Shaping a minibinder against an HMA domain-containing protein

Our target is an HMA domain-containing protein from Cytophagales, possibly just one domain of it: MSIILFVTNIQHSDLEMLGAVLGDIPGVVKWTIDLEDCDHVLRIVGNGVCSDMLQGKLNEAGFTCRRMLDS

Our starting binder is a helical protein of 92 residues: DDEEEYREKLIRYAKRLLKFLIKEAKNAKSEEEIEEFIDDIIESMPIDEFDDELFNILERLFREALKEEGLDSELIKALEELFERIRKEKNQ

The two are predicted to dock like this:
């Protein structure tokens, strides 16, 4: 499985919607968010999931996110 | 210096991966689950871009994070095994 990290603007009030969005994406095994981190880092564990597609889905839902360690 | 900027990005990335490993390990129900998290971290870390100095920096930061979290000795042993495995793969 792969680990994908995003830098986000996600807040505590967003967590129900975030869970719904991620739950509809095939291949997402689990996710966690670190709201104490200054970058609000979202970690996704996926099986065969494309990080560009994940970012697109999150952006469509209204979340600002970018891949950590992307050039 | 572009190389130094990229090195700083690698350190921040590795720190976040290690922080998530600690949180997952605290919730792990077996040593087997901890080993699976270690495998996932190693798979996601760009080890071939790390030199020995960078590994030493990350290991020190990781040990400091362990003290903050108050983790038990078994988890400390598992995480020390992580860095030994990374060092071995680097030297292949």
């Amino acid at each position: 499985m792969s680990i994908i990290l995003f830098v986000t603007n996600i807040q505590h009030s967003d967590l129900e919607m975030l869970g719904a969005v991620l739950g509809d994406i095939p291949g997402v095994v689990k996710w966690t968010i670190d709201l104490e981190d200054c970058d609000h880092v979202l970690r996704i564990v996926g099986n065969g999931v494309c990080s560009d597609m994940l970012q697109g889905k999150l952006n469509e839902a209204g979340f600002t996110c970018r891949r950590m360690l992307d050039s | 210096d572009d190389e130094e900027e990229y090195r700083e990005k690698l350190i921040r990335y590795a720190k976040r991966l290690l922080k998530f490993l600690i949180k997952e390990a605290k919730n792990a129900k077996s040593e087997e689950e901890i080993e699976e998290f270690i495998d996932d971290i190693i798979e996601s870390m760009p080890i071939d871009e790390f030199d020995d100095e960078l590994f030493n920096i990350l290991e020190r930061l990781f040990r400091e994070a362990l003290k903050e979290e108050g983790l038990d000795s078994e988890l400390i042993k598992a995480l020390e095994e992580l860095f030994e495995r990374i060092r071995k793969e680097k030297n292949q």

The site is a stretch of the target's sheet and its neighboring loops. Target Ile3, Leu5, Val41, Met68 and Leu69 offer hydrophobic surface, with Asp34, Asp37 and Asp39 supplying negative charge and Lys30 and Arg43 positive charge. The binder lays its first helix across these residues and its second beside the target's N-terminal strand.

Nothing here is measured: the structures are predicted, and every effect on binding is a judgment computed from the modelled interface. Each candidate is built on the running best and compared with it.

We begin with L17Y, D40T and E43T. Binder Leu17 rests on target Leu5, Asp40 lies against target Ile3, and Glu43 grazes target Met1. The candidate ranks lower and has no reliable bound structure. Tyrosine may be too bulky beside Leu5, but we cannot separate the three mutations.

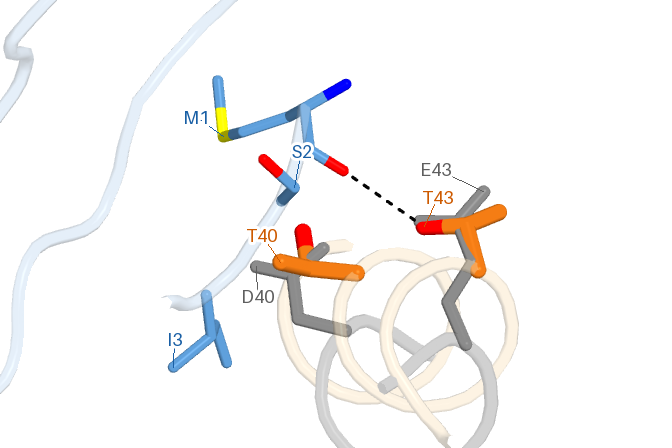
D40T and E43T near target Met1, Ser2 and Ile3, with old side chains in gray, new ones in orange and target residues in blue. In every panel, a dashed line is a polar contact in that particular model; some don't hold up in repeat predictions, and the text doesn't count them.

Next is S44M, in the second helix, where the binder's serine hydrogen-bonds to the backbone of target Ile3. Predicted affinity decreases sharply, and the complex can no longer be modelled with confidence. Methionine cannot donate that hydrogen bond, and it probably crowds the edge of the strand.

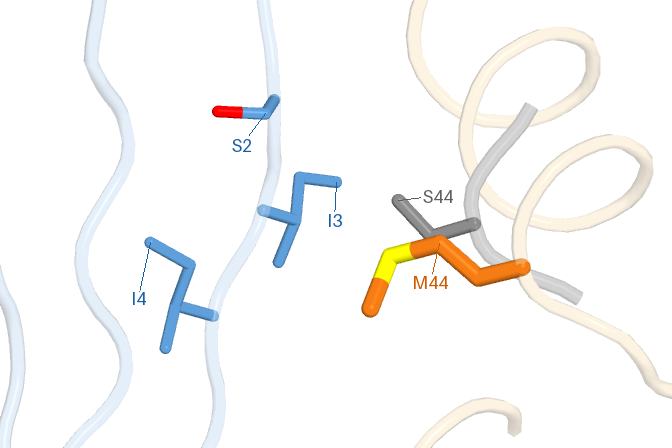
S44M beside target Ser2, Ile3 and Ile4.

Now consider Y13K, D40I and P46M. Binder Tyr13 sits against target Leu5, Met68 and Leu69, Asp40 meets Ile3, and Pro46, in a loop, brushes Leu69. The calculation strongly disfavors this set and yields no dependable placement. A charge in place of a ring on that hydrophobic patch is a plausible cause, though it is not tested alone.

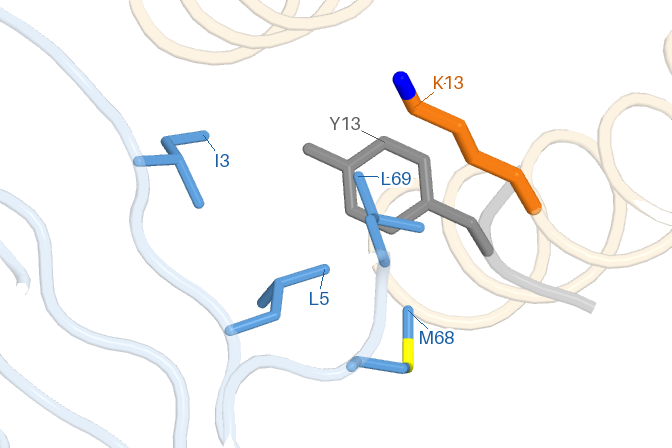
Y13K with target Ile3, Leu5, Met68 and Leu69.

L10I changes a first-helix leucine that leans on target Leu69. It is predicted to be tolerated, with no real gain. Isoleucine only just reaches Leu69, so close packing here may contribute little. We keep the leucine.

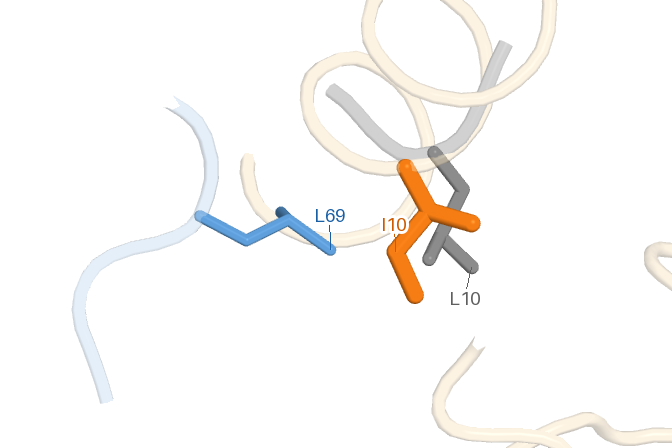
L10I next to target Leu69.

One turn earlier, Y6F removes the hydroxyl from a binder tyrosine with no lasting target contact. The rank is essentially unchanged. Phenylalanine also stays clear of the target, and the starting design remains the running best.

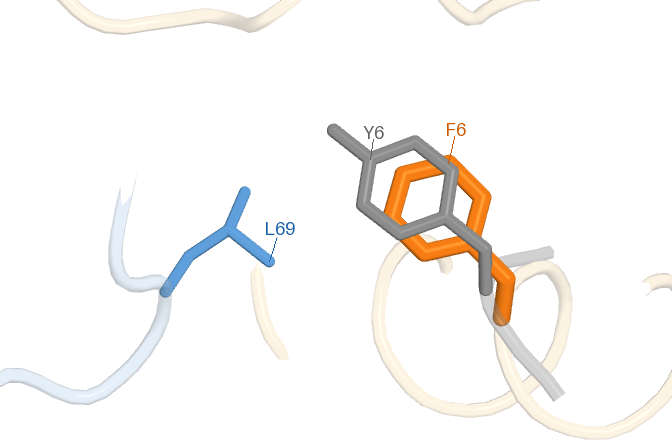
Y6F and target Leu69.

With S44N we return to the binder serine that bonds to the backbone of target Ile3. Predicted affinity increases, and this becomes the running best. Asparagine hydrogen-bonds to the backbone of both Met1 and Ile3 and nestles against Ser2 and Ile3. Its amide can donate and accept hydrogen bonds, which likely suits an exposed strand edge. Elsewhere, binder Glu43 gains a bond to the Met1 backbone and Phe20 reaches target Thr32, while binder Ile41 eases away from Ile3.

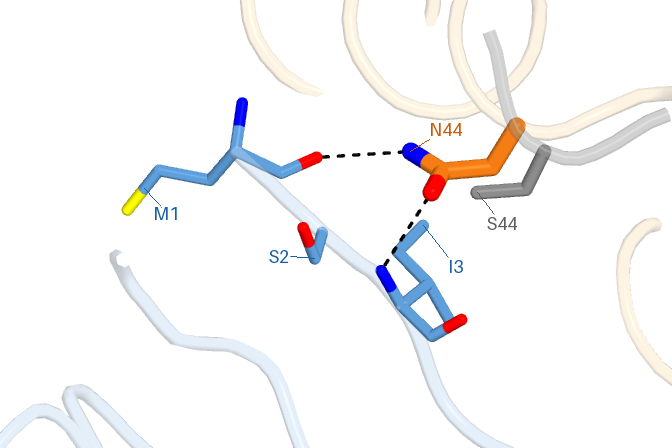
S44N alongside target Met1, Ser2 and Ile3.

E24H takes us to the first helix, where binder Glu24 forms salt bridges with target Lys30 and Arg43 and lies against the arginine. The candidate ranks far lower, with no trustworthy bound arrangement. Histidine is mostly neutral, so the likely cost is the missing negative charge opposite that basic pair.

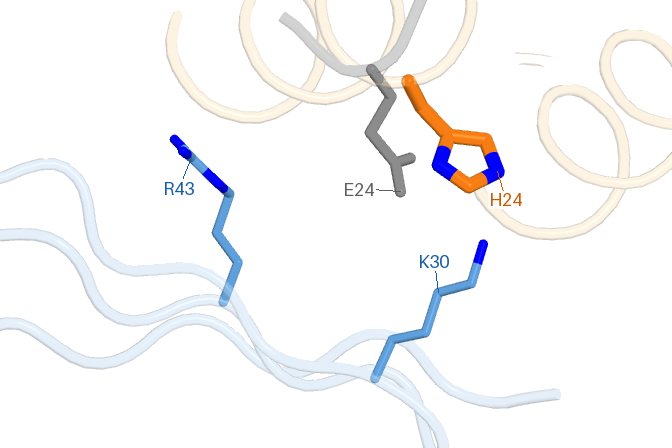
E24H facing target Lys30 and Arg43.

The next candidate combines F20M, E24D and E43L. Binder Phe20 covers target Leu5, Thr32, Asp34, Val41 and Arg43; Glu24 pairs with Lys30 and Arg43; and Glu43 bonds to the Met1 backbone. Together they are predicted to be severely damaging. Met20 touches only Arg43, Asp24 keeps only the Arg43 bridge, and Leu43 hardly reaches Met1. Losing the broad aromatic face may matter most, but all three positions give something up.

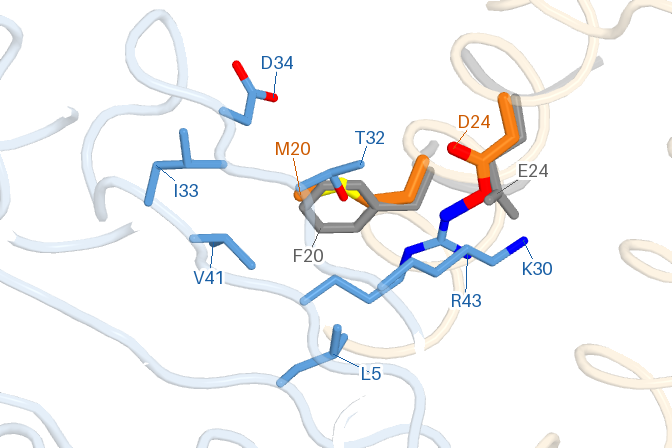
F20M and E24D over target Leu5, Lys30, Thr32, Asp34, Val41 and Arg43.

N44D replaces the binder amide that bonds to the backbone of target Met1 and Ile3 with a carboxylate. This is expected to hurt a great deal, and no convincing complex emerges. Aspartate has nearly the same shape as asparagine but cannot donate a hydrogen bond, and its charge could repel backbone carbonyls. A need for a donor would fit serine, methionine, asparagine and aspartate alike.

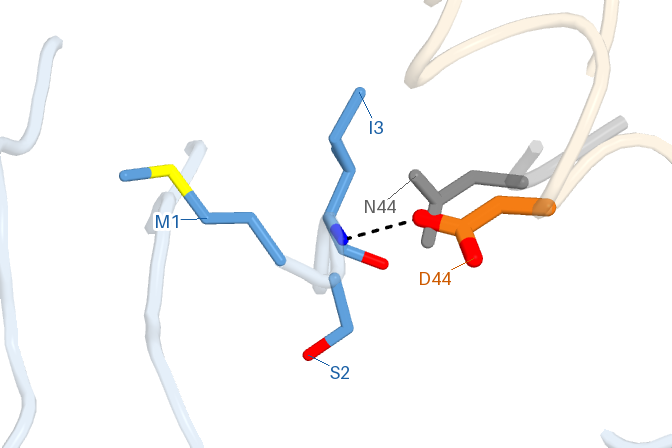
N44D by target Met1, Ser2 and Ile3.

Now we pair E24D with E68K. Binder Glu24 bridges to target Lys30 and Arg43, while Glu68, in the third helix, has no regular target contact. The pair is favored by the calculation and carried forward. Asp24 holds both salt bridges, though it no longer lies against Arg43; Lys68 stays off the interface; and binder Asp40 now rests on Met1. The shorter acid may hold its charge more steadily, or the lysine may help an acidic binder approach a somewhat acidic target. We cannot divide the credit, but Asp24 is evidently workable with Phe20 and Glu43 in place.

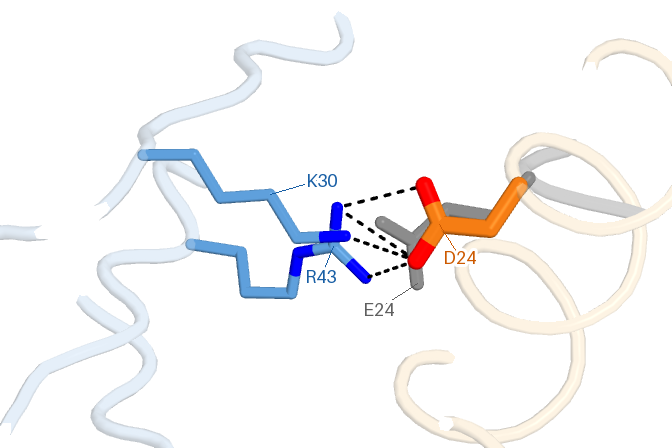
E24D opposite target Lys30 and Arg43.

Then come D2P, R12K and E36K. Binder Asp2 and Glu36 have no consistent target partner, and Arg12 skims target Met68. The candidate ranks higher and becomes the running best. Lys12 settles against Met68, binder Arg16 adds packing against target Asp39, and Pro2 and Lys36 remain out of contact. Better packing, less negative charge, or a proline that suits the start of a helix could each contribute.

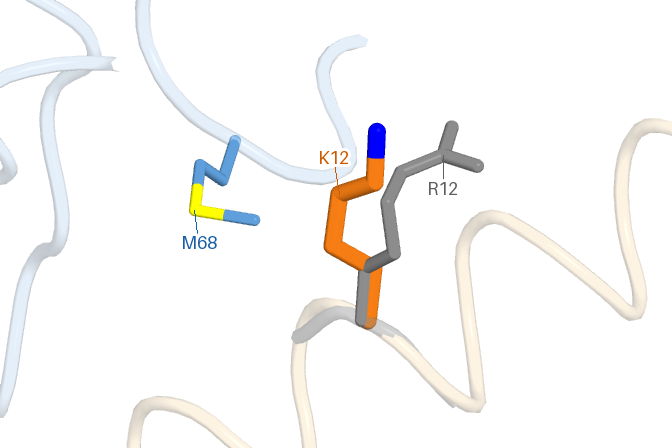
R12K beside target Met68.

R16K, K19I and F37L arrive together. Binder Arg16 bridges to target Asp37 and Asp39 and lies on Asp39, Val41 and Met68; Lys19 bridges to Asp34; and Phe37 grazes Lys30. Predicted affinity stays about level, and the set is not kept. Lys16 bridges to Asp34 and Asp37 and touches Leu5, Val41 and Met68. Ile19 loses contact, but binder Lys23 also pairs with Asp34, and Leu37 still grazes Lys30. On target Leu69, binder Tyr6 takes over from Leu10. The acidic patch appears to accept its positive partners in more than one arrangement.

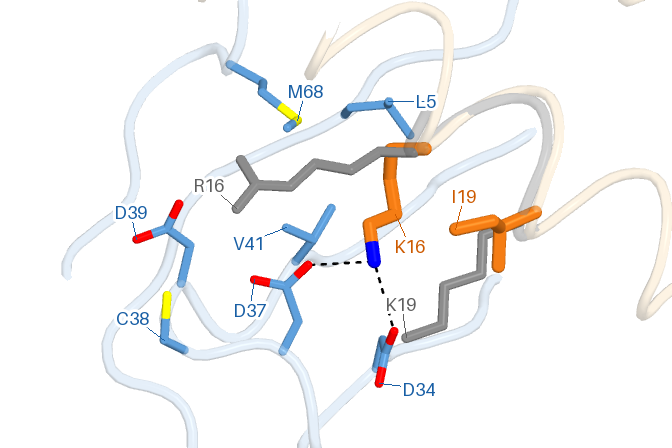
R16K and K19I near target Leu5, Asp34, Asp37, Asp39, Val41 and Met68.

K90F alters a lysine in the binder's fourth helix, away from the interface. The calculation is indifferent to it. Phenylalanine finds no target partner either, and we retain the lysine.

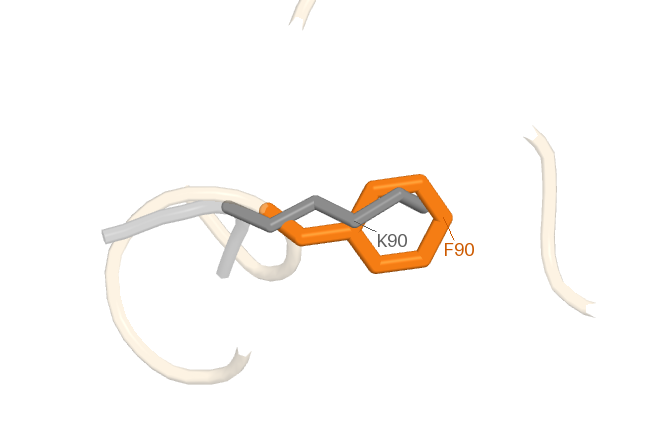
K90F, with no target residue near enough to draw.

F50M changes a binder loop residue with no persistent target contact. It is disfavored by the calculation. Methionine does not engage the target, yet the interface shifts. Binder Leu17 leaves Leu5, Arg16 stops packing against Asp39, and Asp40 loses a hydrogen bond to the Met1 backbone. In exchange, Tyr6 and Pro46 meet Leu69, and Asp40 meets Ile3. Perhaps the phenylalanine supports the binder's own fold and so positions the binding helices.

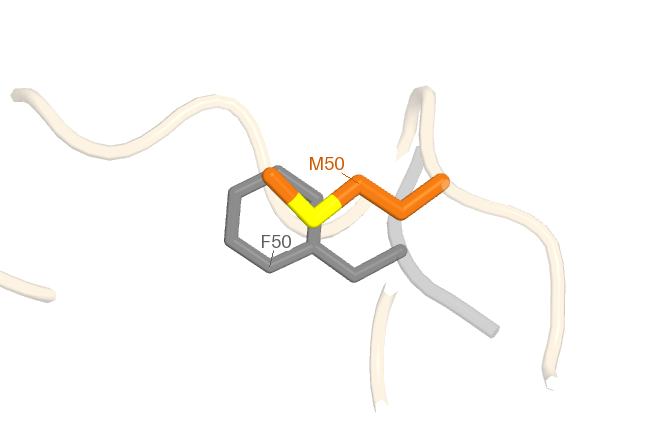
F50M, with no target residue within drawing range.

Next door, E49K reverses the charge of a loop glutamate that also lacks a stable target partner. Predicted affinity decreases. Lys49 brushes target Ser71, and binder Pro46 moves onto Leu69. These contacts do not explain the decline, but adding positive charge is clearly not a general recipe.

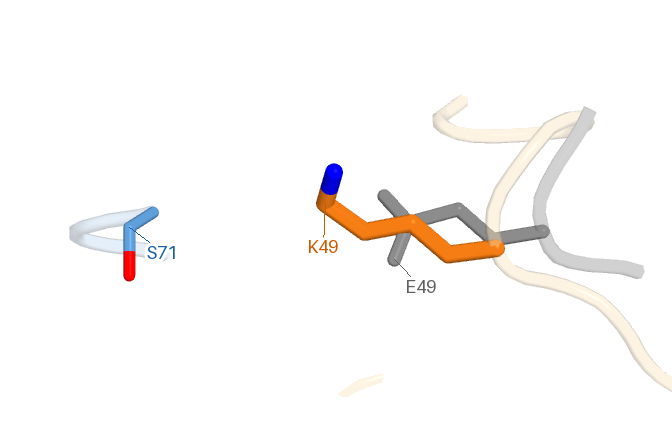
E49K near target Ser71.

We turn to D40I, I41L and I57K. Binder Asp40 rests on target Met1 and bonds to its backbone, Ile41 lightly touches Ile3, and Ile57, in the third helix, makes no steady contact. The combination is predicted to be tolerated, and the running best stands. Ile40 lies against target Met1, Ile3 and Val45, Leu41 still skims Ile3, and Lys57 stays clear. Binder Tyr6 reaches Leu69 and Lys23 reaches Asp34, while both positions 40 and 43 lose their bonds to Met1. Hydrophobic packing may be offsetting the lost hydrogen bonds. This also suggests that D40I was not the main problem when it accompanied Y13K and P46M.

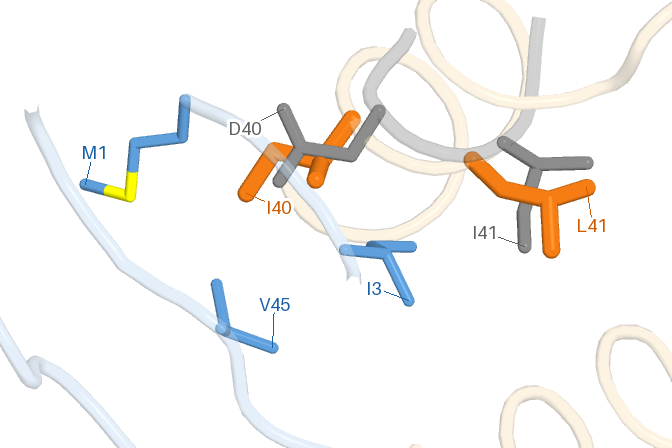
D40I and I41L with target Met1, Ile3 and Val45.

Y13M replaces the binder ring that spans target Leu5, Met68 and Leu69. The candidate ranks lower. Methionine keeps Met68 and Leu69 but loses Leu5, while binder Asp40 picks up Ile3. Being hydrophobic seems insufficient here: the breadth of the ring probably matters, which would also fit the result with lysine.

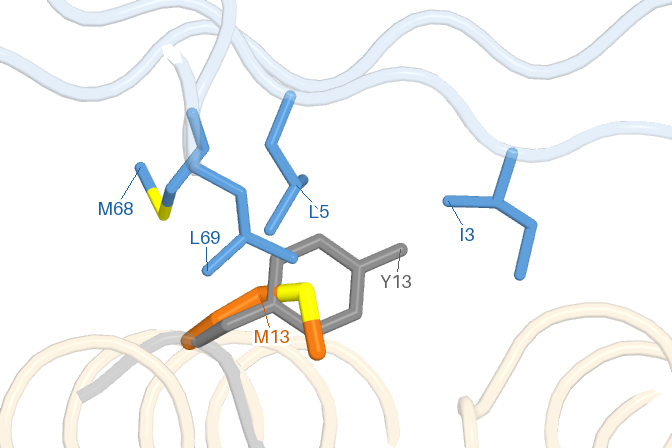
Y13M against target Ile3, Leu5, Met68 and Leu69.

F37Q puts a polar side chain in the second helix, where the binder's phenylalanine just reaches target Lys30. Predicted affinity scarcely moves. Glutamine makes no sustained contact, so that light touch seems dispensable, as the earlier leucine also hinted. The mutation is not adopted.

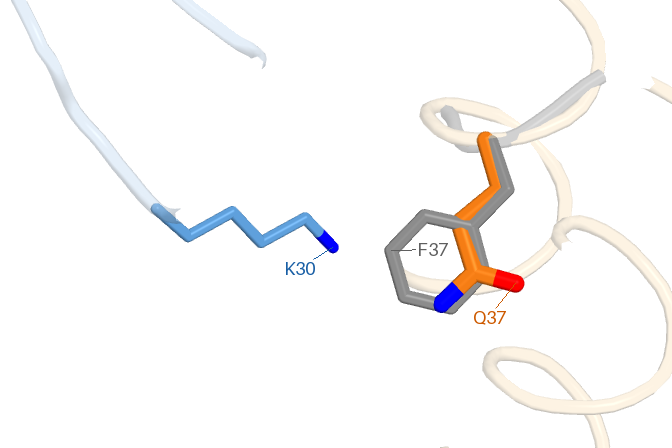
F37Q and target Lys30.

The best design overall carries D2P, R12K, E24D, E36K, S44N and E68K. It ranks far above the start, and its interface is predicted with confidence. Here is its sequence: DPEEEYREKLIKYAKRLLKFLIKDAKNAKSEEEIEKFIDDIIENMPIDEFDDELFNILERLFREALKKEGLDSELIKALEELFERIRKEKNQ

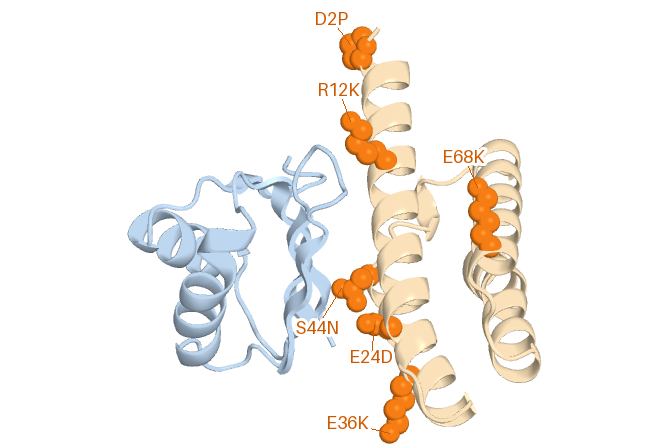
The final complex, with the target in pale blue, the binder in pale orange and side chains that differ from the start as orange spheres.

So what does this target want from a binder? The predictions favor broad aromatic side chains on the first helix: Tyr13 over target Leu5, Met68 and Leu69, and Phe20 across the sheet from Leu5 to Arg43, although the evidence for Phe20 comes from a combined change. Binder Leu10, Lys12 and Leu17 fill in around them.

They also favor matching charge locally. Binder position 24 needs an acid facing target Lys30 and Arg43. Target Asp34, Asp37 and Asp39 take basic partners, here Arg16 and Lys19, with some freedom in their placement. Along the target's N-terminal strand, the preference is for a compact, neutral hydrogen-bond donor at binder position 44, with asparagine the best of those tried and Asp40 and Glu43 bonding to Met1 nearby.

The predictions argue against methionine or aspartate at 44, histidine at 24, and giving up the ring at 13. They leave more latitude at binder positions 6, 10, 37 and 90. And they favor leaving Glu49 and Phe50 alone, since a residue can matter to the modelled interface without holding the target itself.